Scientist: The target is a CARD domain-containing protein from jawed vertebrates, with the sequence MESDSGQIPEEEEDSEQDQLWERIESKRHVLTKSINPIKLTDYLRQCKVIDEEDEDEVLRSHLLTTRRARASRLLDILRSRGNRGYEAFLESLELYYAELYKLITGKEPTRCCSLLVGK

The starting minibinder is SLYILIVFRALKGMSVEERDRMRHELLMRAIRVIREEYPREMERDIREVERVLREGPTDENIERVVRLMRRMARKYRGRLEINIDFLYPQ

Folding the sequences together gives this model.
Amino acid sequence: MESDSGQIPEEEEDSEQDQLWERIESKRHVLTKSINPIKLTDYLRQCKVIDEEDEDEVLRSHLLTTRRARASRLLDILRSRGNRGYEAFLESLELYYAELYKLITGKEPTRCCSLLVGK
Amino acid sequence: SLYILIVFRALKGMSVEERDRMRHELLMRAIRVIREEYPREMERDIREVERVLREGPTDENIERVVRLMRRMARKYRGRLEINIDFLYPQ
């Protein structure tokens, strides 16, 4: 498939996702400077928004030579996962990086615990 | 295999007693999940965790349960993975 039919019936939903992610993107510099990806990947794996290959790339690829590069790649992967990636990322910030959560959402974190179960 | 991730982050102003009670409740829920999945295979280990939890929601007992659950994850590698993150404000 070489051509991409650019007009998708879900443009309105994609536009809403882009608006939500634009809030994150406007803070990308602060996020990549502040986040250590290894603190978030277990949570994101259990939310099923990244898989083992994604985790290996973010944490162990020789092409990602800095923590900032690894954080930037993690954000790119999560953006590609749509609304689920957005929600899981905010949940992980709410738990692990409360100040970044407040910066992005303007809200105080209220979630203080999570029990994630997978089979 | 069964994967369990337990995350607790203490809220500002939360008392020591409330922190302990909440962590204790999370561990109670986690061991219940393990019992539902592996009721016979891990029965002795589950009973030991439950015994310590019944002693009450103290930091000492919570630390003992965490050590027991990590030992279970090592003993049953391949069938059980447990990650426990307790996070406190600085």
């Amino acid at each position: 498939m070489e051509s991409d039919s650019g007009q998708i019936p879900e443009e309105e939903e994609d536009s809403e996702q882009d608006q939500l992610w634009e809030r994150i993107e406007s803070k990308r510099h602060v996020l990549t400077k502040s986040i250590n990806p290894i603190k978030l990947t277990d949570y994101l794996r259990q939310c099923k928004v990244i898989d083992e290959e994604d985790e290996d790339e973010v944490l162990r690829s020789h092409l990602l030579t800095t923590r900032r590069a690894r954080a930037s790649r993690l954000l790119d992967i999560l953006r590609s996962r749509g609304n689920r990636g957005y929600e899981a990322f905010l949940e992980s910030l709410e738990l692990y990086y409360a100040e970044l959560y407040k910066l992005i959402t303007g809200k105080e974190p209220t979630r203080c615990c999570s029990l994630l179960v997978g089979k | 295999s069964l994967y369990i991730l337990i995350v607790f982050r203490a809220l500002k102003g939360m008392s020591v007693e409330e922190r302990d009670r909440m962590r204790h409740e999370l561990l109670m829920r986690a061991i219940r999940v393990i019992r539902e999945e592996y009721p016979r295979e891990m029965e002795r280990d589950i009973r030991e965790v439950e015994r310590v939890l019944r002693e009450g929601p103290t930091d000492e007992n919570i630390e003992r349960v965490v050590r027991l659950m990590r030992r279970m994850a090592r003993k049953y590698r391949g069938r059980l993975e447990i990650n426990i993150d307790f996070l406190y404000p600085q």

Colleague: All structures and binding effects here are computed; none of these binders has been made or tested.

Scientist: The first mutant pairs L26N with A30T in the binder's first helix. L26 rests against target C113, and A30 grazes target L115. What happens?

Colleague: It is predicted to destabilize the complex, and the binder cannot be placed reliably. Polar side chains may suit this nonpolar patch poorly, though either change could be responsible.

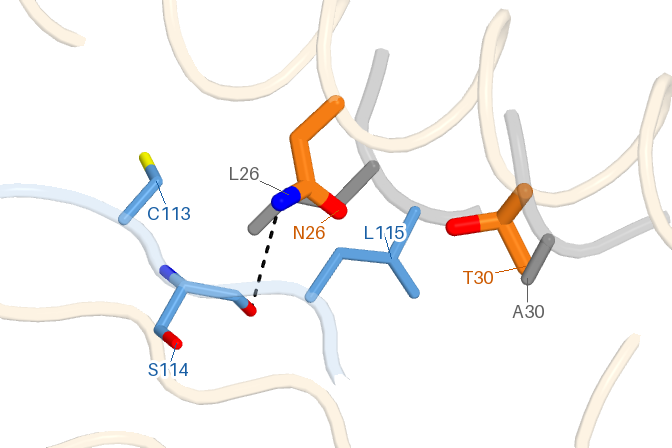
L26N and A30T near target C113, S114 and L115, with old side chains gray, new ones orange and target residues blue. Throughout, dashed lines are the polar contacts of just the one model drawn; the discussion ignores those that don't recur across predictions.

Scientist: What about R9N with L87F? R9, on the binder's first strand, hydrogen bonds to the backbone of target E94, L95, R111 and C112. L87, on the second strand, touches target Y96.

Colleague: That mutant comes out behind in the prediction. F87 still meets Y96, but N9 keeps only the bonds to L95 and C112. Asparagine is probably too short to span arginine's network, although L87F may also contribute.

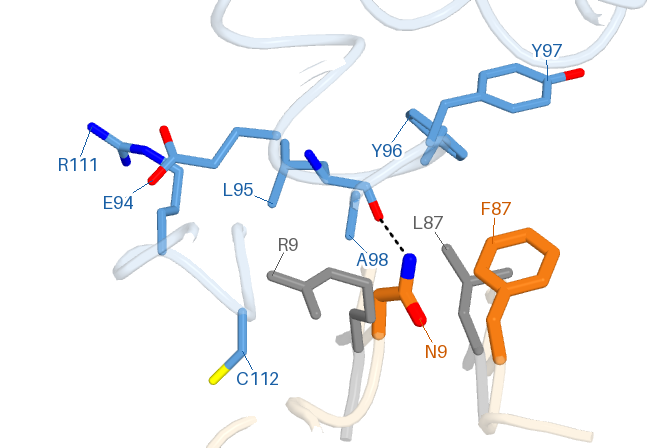
R9N and L87F with target E94 through A98, R111 and C112.

Scientist: F8, on the first strand, only brushes target C112 and C113. What does F8M do?

Colleague: The prediction is a less stable complex. M8 has no lasting target contact, the binder shifts, and its R9 loses target P109 and R111. The ring may help hold the strand in position.

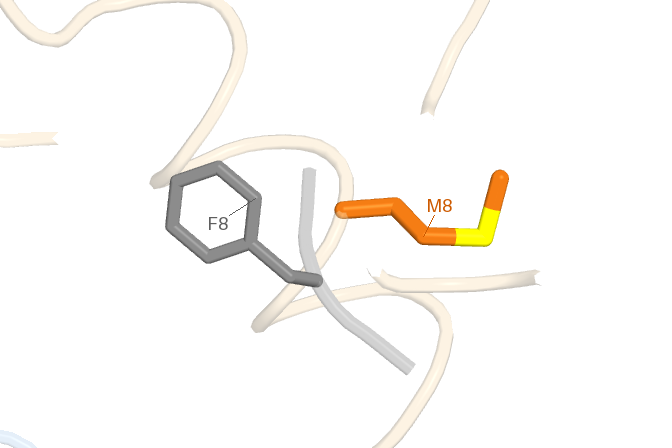
F8M, with the old binder laid onto the new pose.

Scientist: Take L2Y and I6M on that strand. L2 lies loosely along target V117, G118 and K119, while I6 skims target S114 and L115.

Colleague: Together they are predicted to stabilize the complex, giving a new working design. Y2 settles against G118 and K119, M6 remains peripheral, and binder I4, V7 and F8 gain contacts. The broader ring plausibly covers the target's tail better, but the two effects cannot be separated.

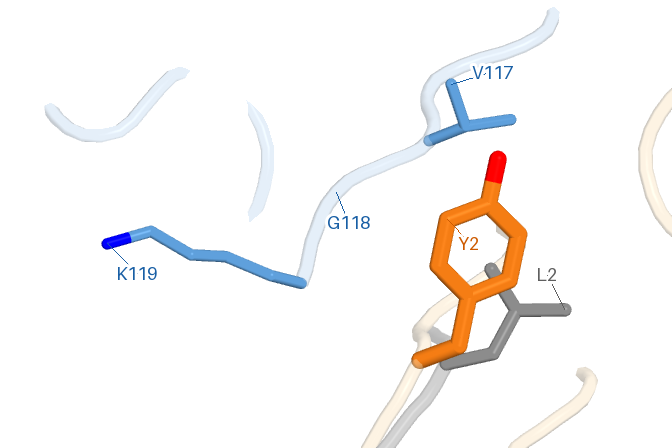
L2Y beside target V117, G118 and K119.

Scientist: Binder V7 sits against target Y43, L95 and Y96, and its backbone pairs with target S114. How does V7D fare?

Colleague: It falls far behind in the prediction, with no dependable placement. Burying a carboxylate among those hydrophobic side chains is probably costly, and aspartate also forms strands less readily than valine.

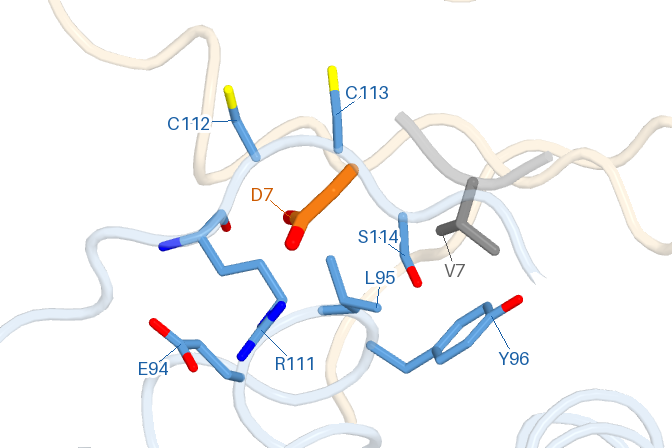
V7D laid onto the earlier pose, near target L95, Y96 and S114.

Scientist: And Y2Q with M14Y? Y2 covers target G118 and K119, and M14, in a binder loop, just reaches target C112.

Colleague: Strong destabilization is predicted, and the binding arrangement becomes uncertain. Losing the ring at position 2 could explain it, as could added bulk in the loop.

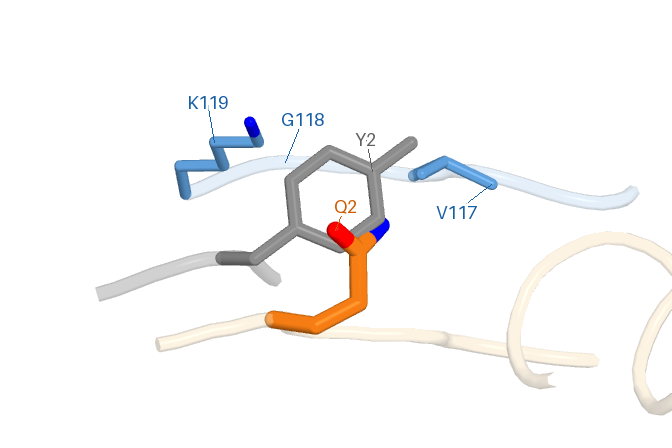
Y2Q beside target V117, G118 and K119.

Scientist: Next are S1A and Y3K. The binder's S1 grazes target G118 and K119. Y3 touches K119 and shares a backbone hydrogen bond with G118.

Colleague: This pair comes out ahead in the prediction and joins the working design. A1 stays marginal. K3 keeps the G118 pairing and adds a backbone hydrogen bond to target Q46. That bond may help despite the nearby positive charge of target R45, though neither change is isolated.

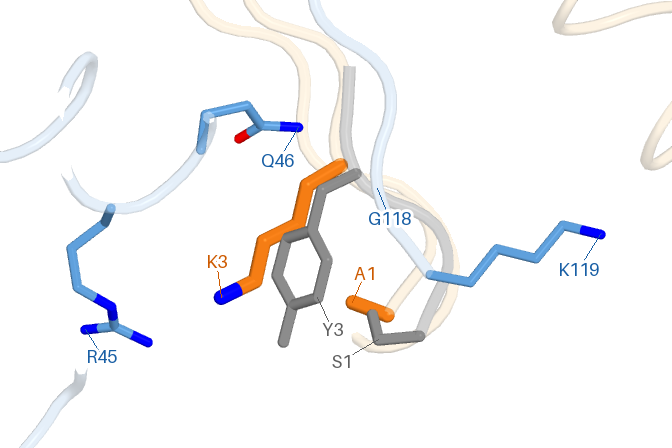
Y3K and S1A with target R45, Q46, G118 and K119.

Scientist: Suppose M6F comes with M22F. M6 lightly touches target S114 and L115, and M22, in the first helix, contacts target C112.

Colleague: They are predicted to destabilize the complex greatly, leaving no trustworthy pose. Two rigid rings in place of flexible methionines may crowd the region where the binder's strand and helix meet the target.

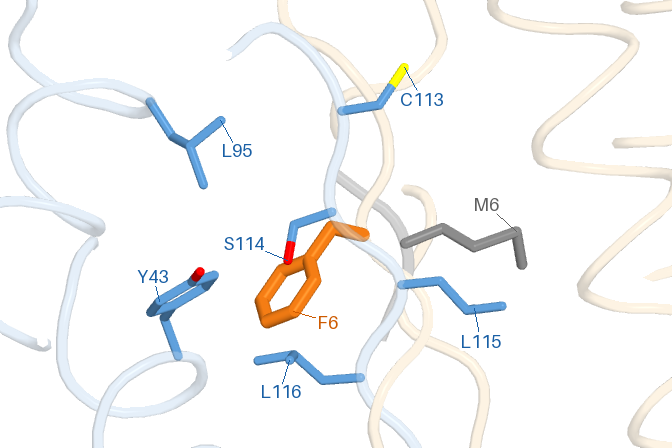
M6F laid onto the earlier pose, near target S114, L115 and L116.

Scientist: How about F8I and R9F? F8 now leans on target C113, and R9 has its network around target E94, L95, R111 and C112.

Colleague: The prediction puts this mutant far behind and finds no reliable placement. Phenylalanine cannot supply arginine's side-chain hydrogen bonds, and position 8 loses its ring, so both changes are plausible causes.

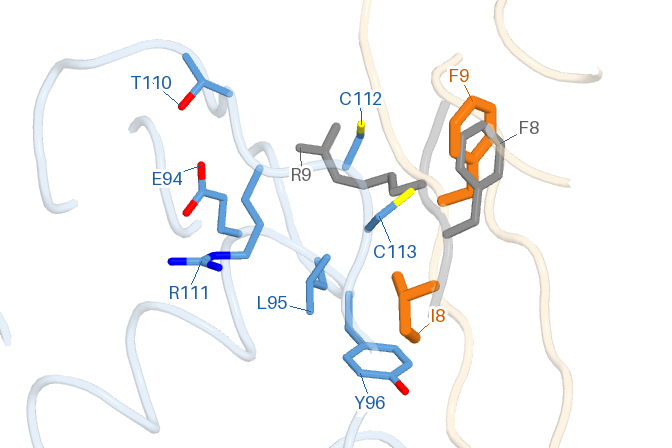
R9F and F8I laid onto the earlier pose, near target E94, L95, R111, C112 and C113.

Scientist: Now M22F is paired with L87W. M22 meets target C112, and L87 meets target Y96.

Colleague: The computed complex is much less stable. F22 touches both C112 and C113, but W87 has no persistent target contact, and binder R9 loses target E94, P109 and R111. The extra bulk may displace these anchors, though which ring is responsible is unclear.

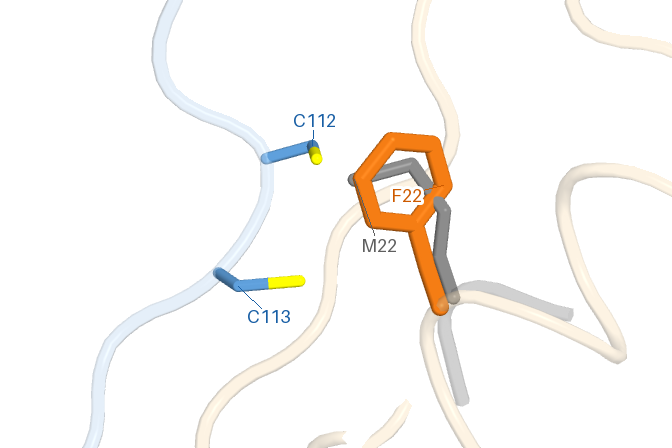
M22F beside target C112 and C113.

Scientist: What of R9E with R29P? R9 bonds to the target backbone, and R29, in the binder's first helix, lies against target L115.

Colleague: A large destabilization is predicted, with the pose unresolved. Glutamate cannot donate hydrogen bonds to backbone carbonyls as arginine does, and proline tends to break helices. Either might suffice.

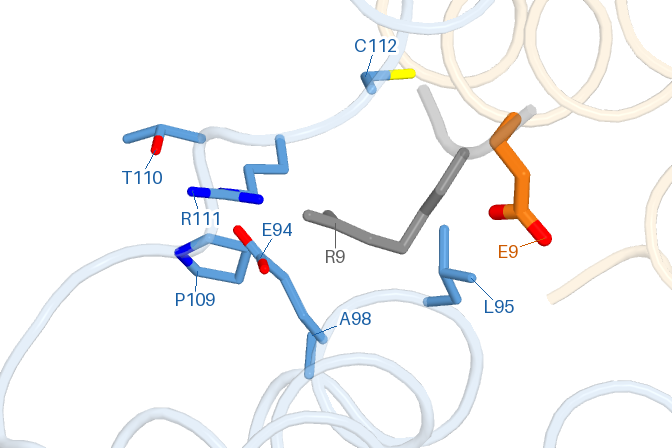
R9E with target E94, L95, P109, R111 and C112.

Scientist: Binder K3 makes backbone hydrogen bonds with target Q46 and G118, close to target R45. What does K3R do?

Colleague: Predicted stability is about level, so the working design keeps lysine. R3 retains both bonds and the like charge near R45, which probably makes the two interchangeable here.

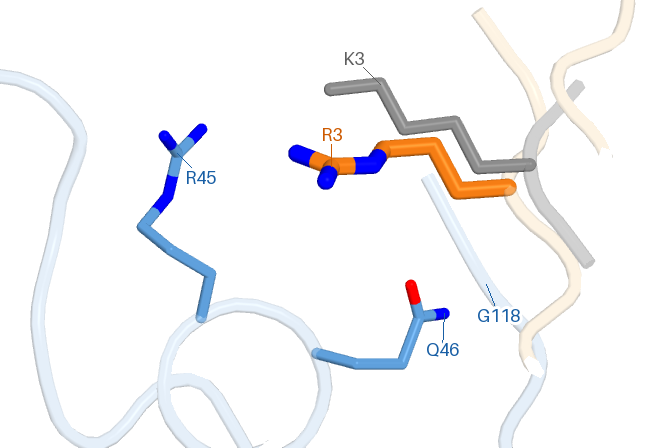
K3R with target R45, Q46 and G118.

Scientist: Consider I4W and L5I on the first strand. I4 skims target L115 and L116. L5 contacts target Y43, Q46 and L116, also pairing with the L116 backbone.

Colleague: This mutant lands far behind in the prediction. W4 reaches target V117. I5 keeps the pairing and gains target D42, but loses side-chain contact with Y43 and L116. Branching next to the backbone may fit poorly there, or tryptophan may be too large.

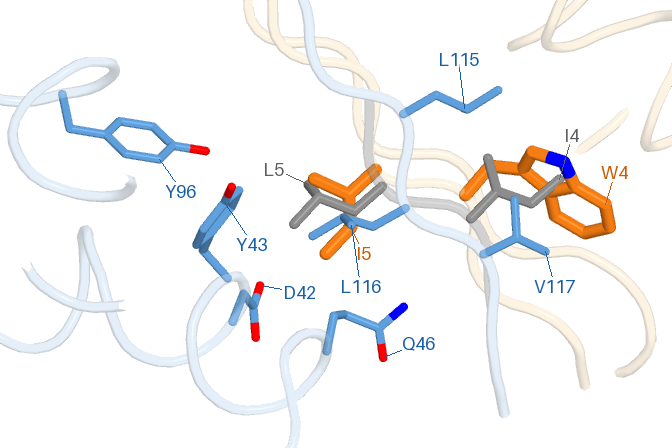
L5I and I4W with target D42, Y43, Q46, L116 and V117.

Scientist: And L5M alone, replacing the same leucine beside target Y43, Q46 and L116?

Colleague: It is predicted to stabilize the complex and enters the working design. M5 gives up side-chain contact with L116 but keeps the backbone pairing and spans target D42, Y43 and Q46. Isoleucine also reached D42, so the advantage may lie in a flexible chain that gets there without leaving Y43.

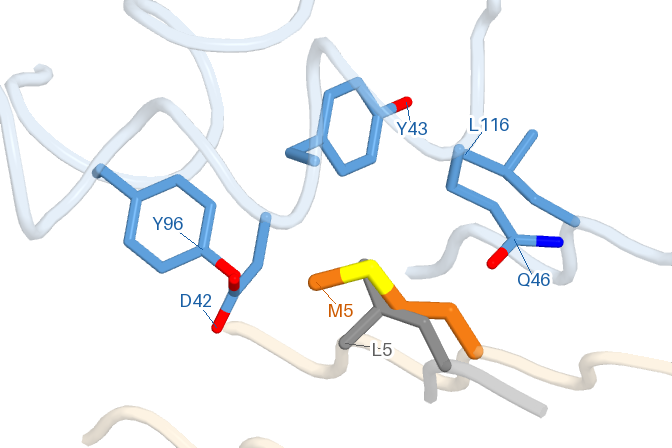
L5M with target D42, Y43, Q46 and L116.

Scientist: What about M6F with N83H? M6 brushes target S114 and L115, and N83, on the binder's second strand, grazes target D42.

Colleague: They come out far behind in the prediction. F6 presses on L115, H83 makes no stable target contact, and binder M22 loses target C113. Both mutants containing F6 fare badly, which suggests crowding, but each carries a second change.

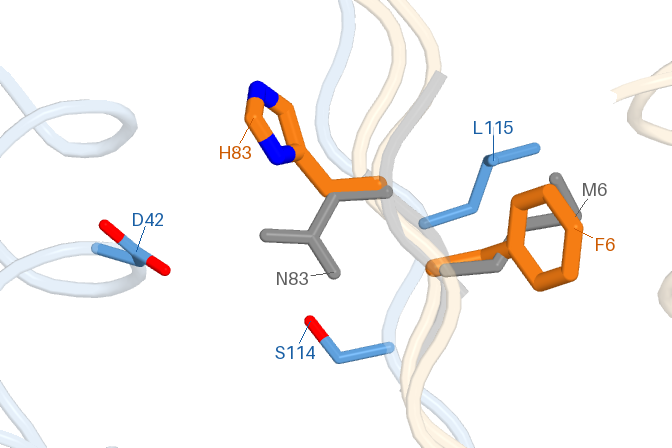
M6F and N83H with target D42, S114 and L115.

Scientist: In the working design, binder L26 lies against target L115. How does L26F do?

Colleague: It is predicted to destabilize the complex severely. F26 touches target C113, S114 and L115, while binder M22 loses C113. The broader contact doesn't explain the result, though the ring may intrude on its neighbors' space.

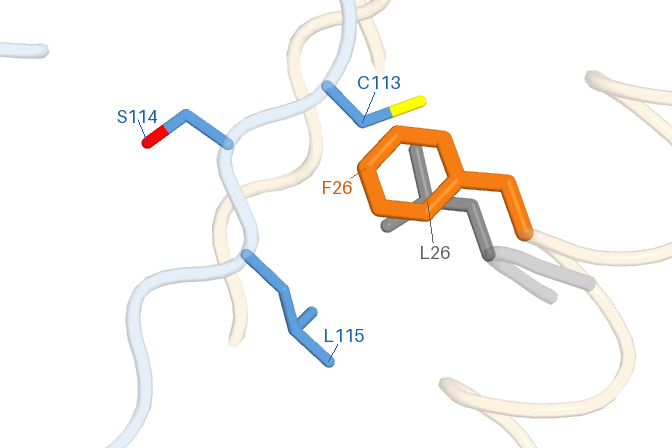
L26F beside target C113, S114 and L115.

Scientist: On the same helix, A30 has only slight contact with target L115. What follows from A30W?

Colleague: The mutant comes out behind in the prediction. W30 meets L115 and binder N83 gains a hydrogen bond to target D42, but binder Y2 loses target G118. A large residue here may nudge the end of the strand away.

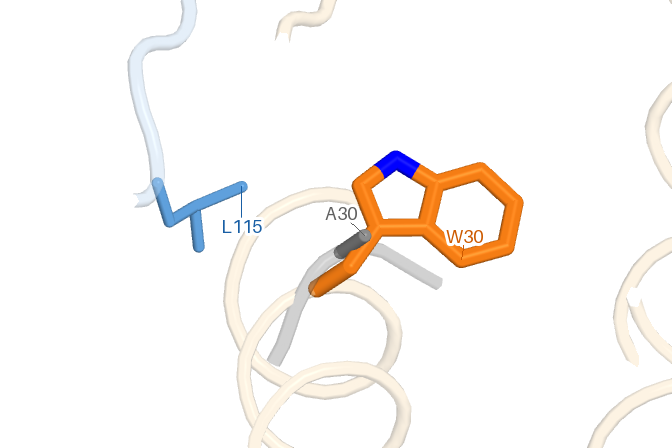
A30W beside target L115.

Scientist: Which design is best overall?

Colleague: The one carrying S1A, L2Y, Y3K, L5M and I6M. It comes out far ahead of the start in the prediction, with a confidently modelled interface. Its sequence is AYKIMMVFRALKGMSVEERDRMRHELLMRAIRVIREEYPREMERDIREVERVLREGPTDENIERVVRLMRRMARKYRGRLEINIDFLYPQ

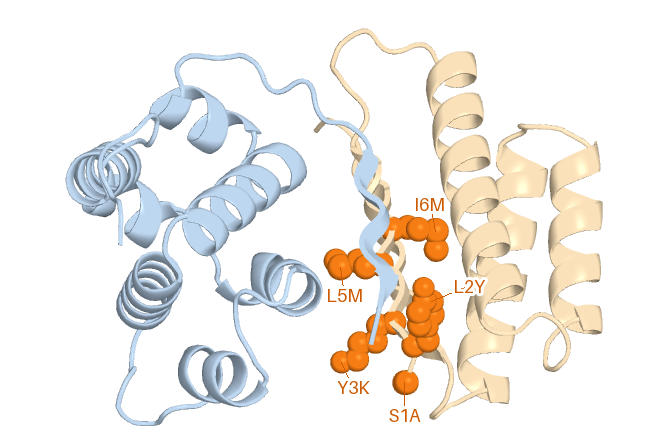
The final complex, with the target pale blue, the binder pale orange and changed side chains as orange spheres.

Scientist: So what does this target want from a binder?

Colleague: The predictions favor a strand that pairs with the target's C-terminal strand, with binder positions 3, 5, 7 and 9 bonding to target G118, L116, S114 and C112. Along it, they favor tyrosine at 2, lysine or arginine at 3, flexible methionine at 5, hydrophobic valine at 7, phenylalanine at 8 and a long hydrogen-bond donor, arginine, at 9. Binder M22 and L26 supply moderately sized nonpolar cover for target C112, C113 and L115, while D85 and L87 hold target Y96.

They disfavor a negative charge at binder position 7, removing the ring at 8, and large aromatics at 26 or 30. With less certainty, since the changes came in pairs, they also disfavor replacing R9, proline in the helix, and added bulk at 4, 6, 22 or 87. Extra contacts seem to be worth little when they disturb the strand's existing anchors.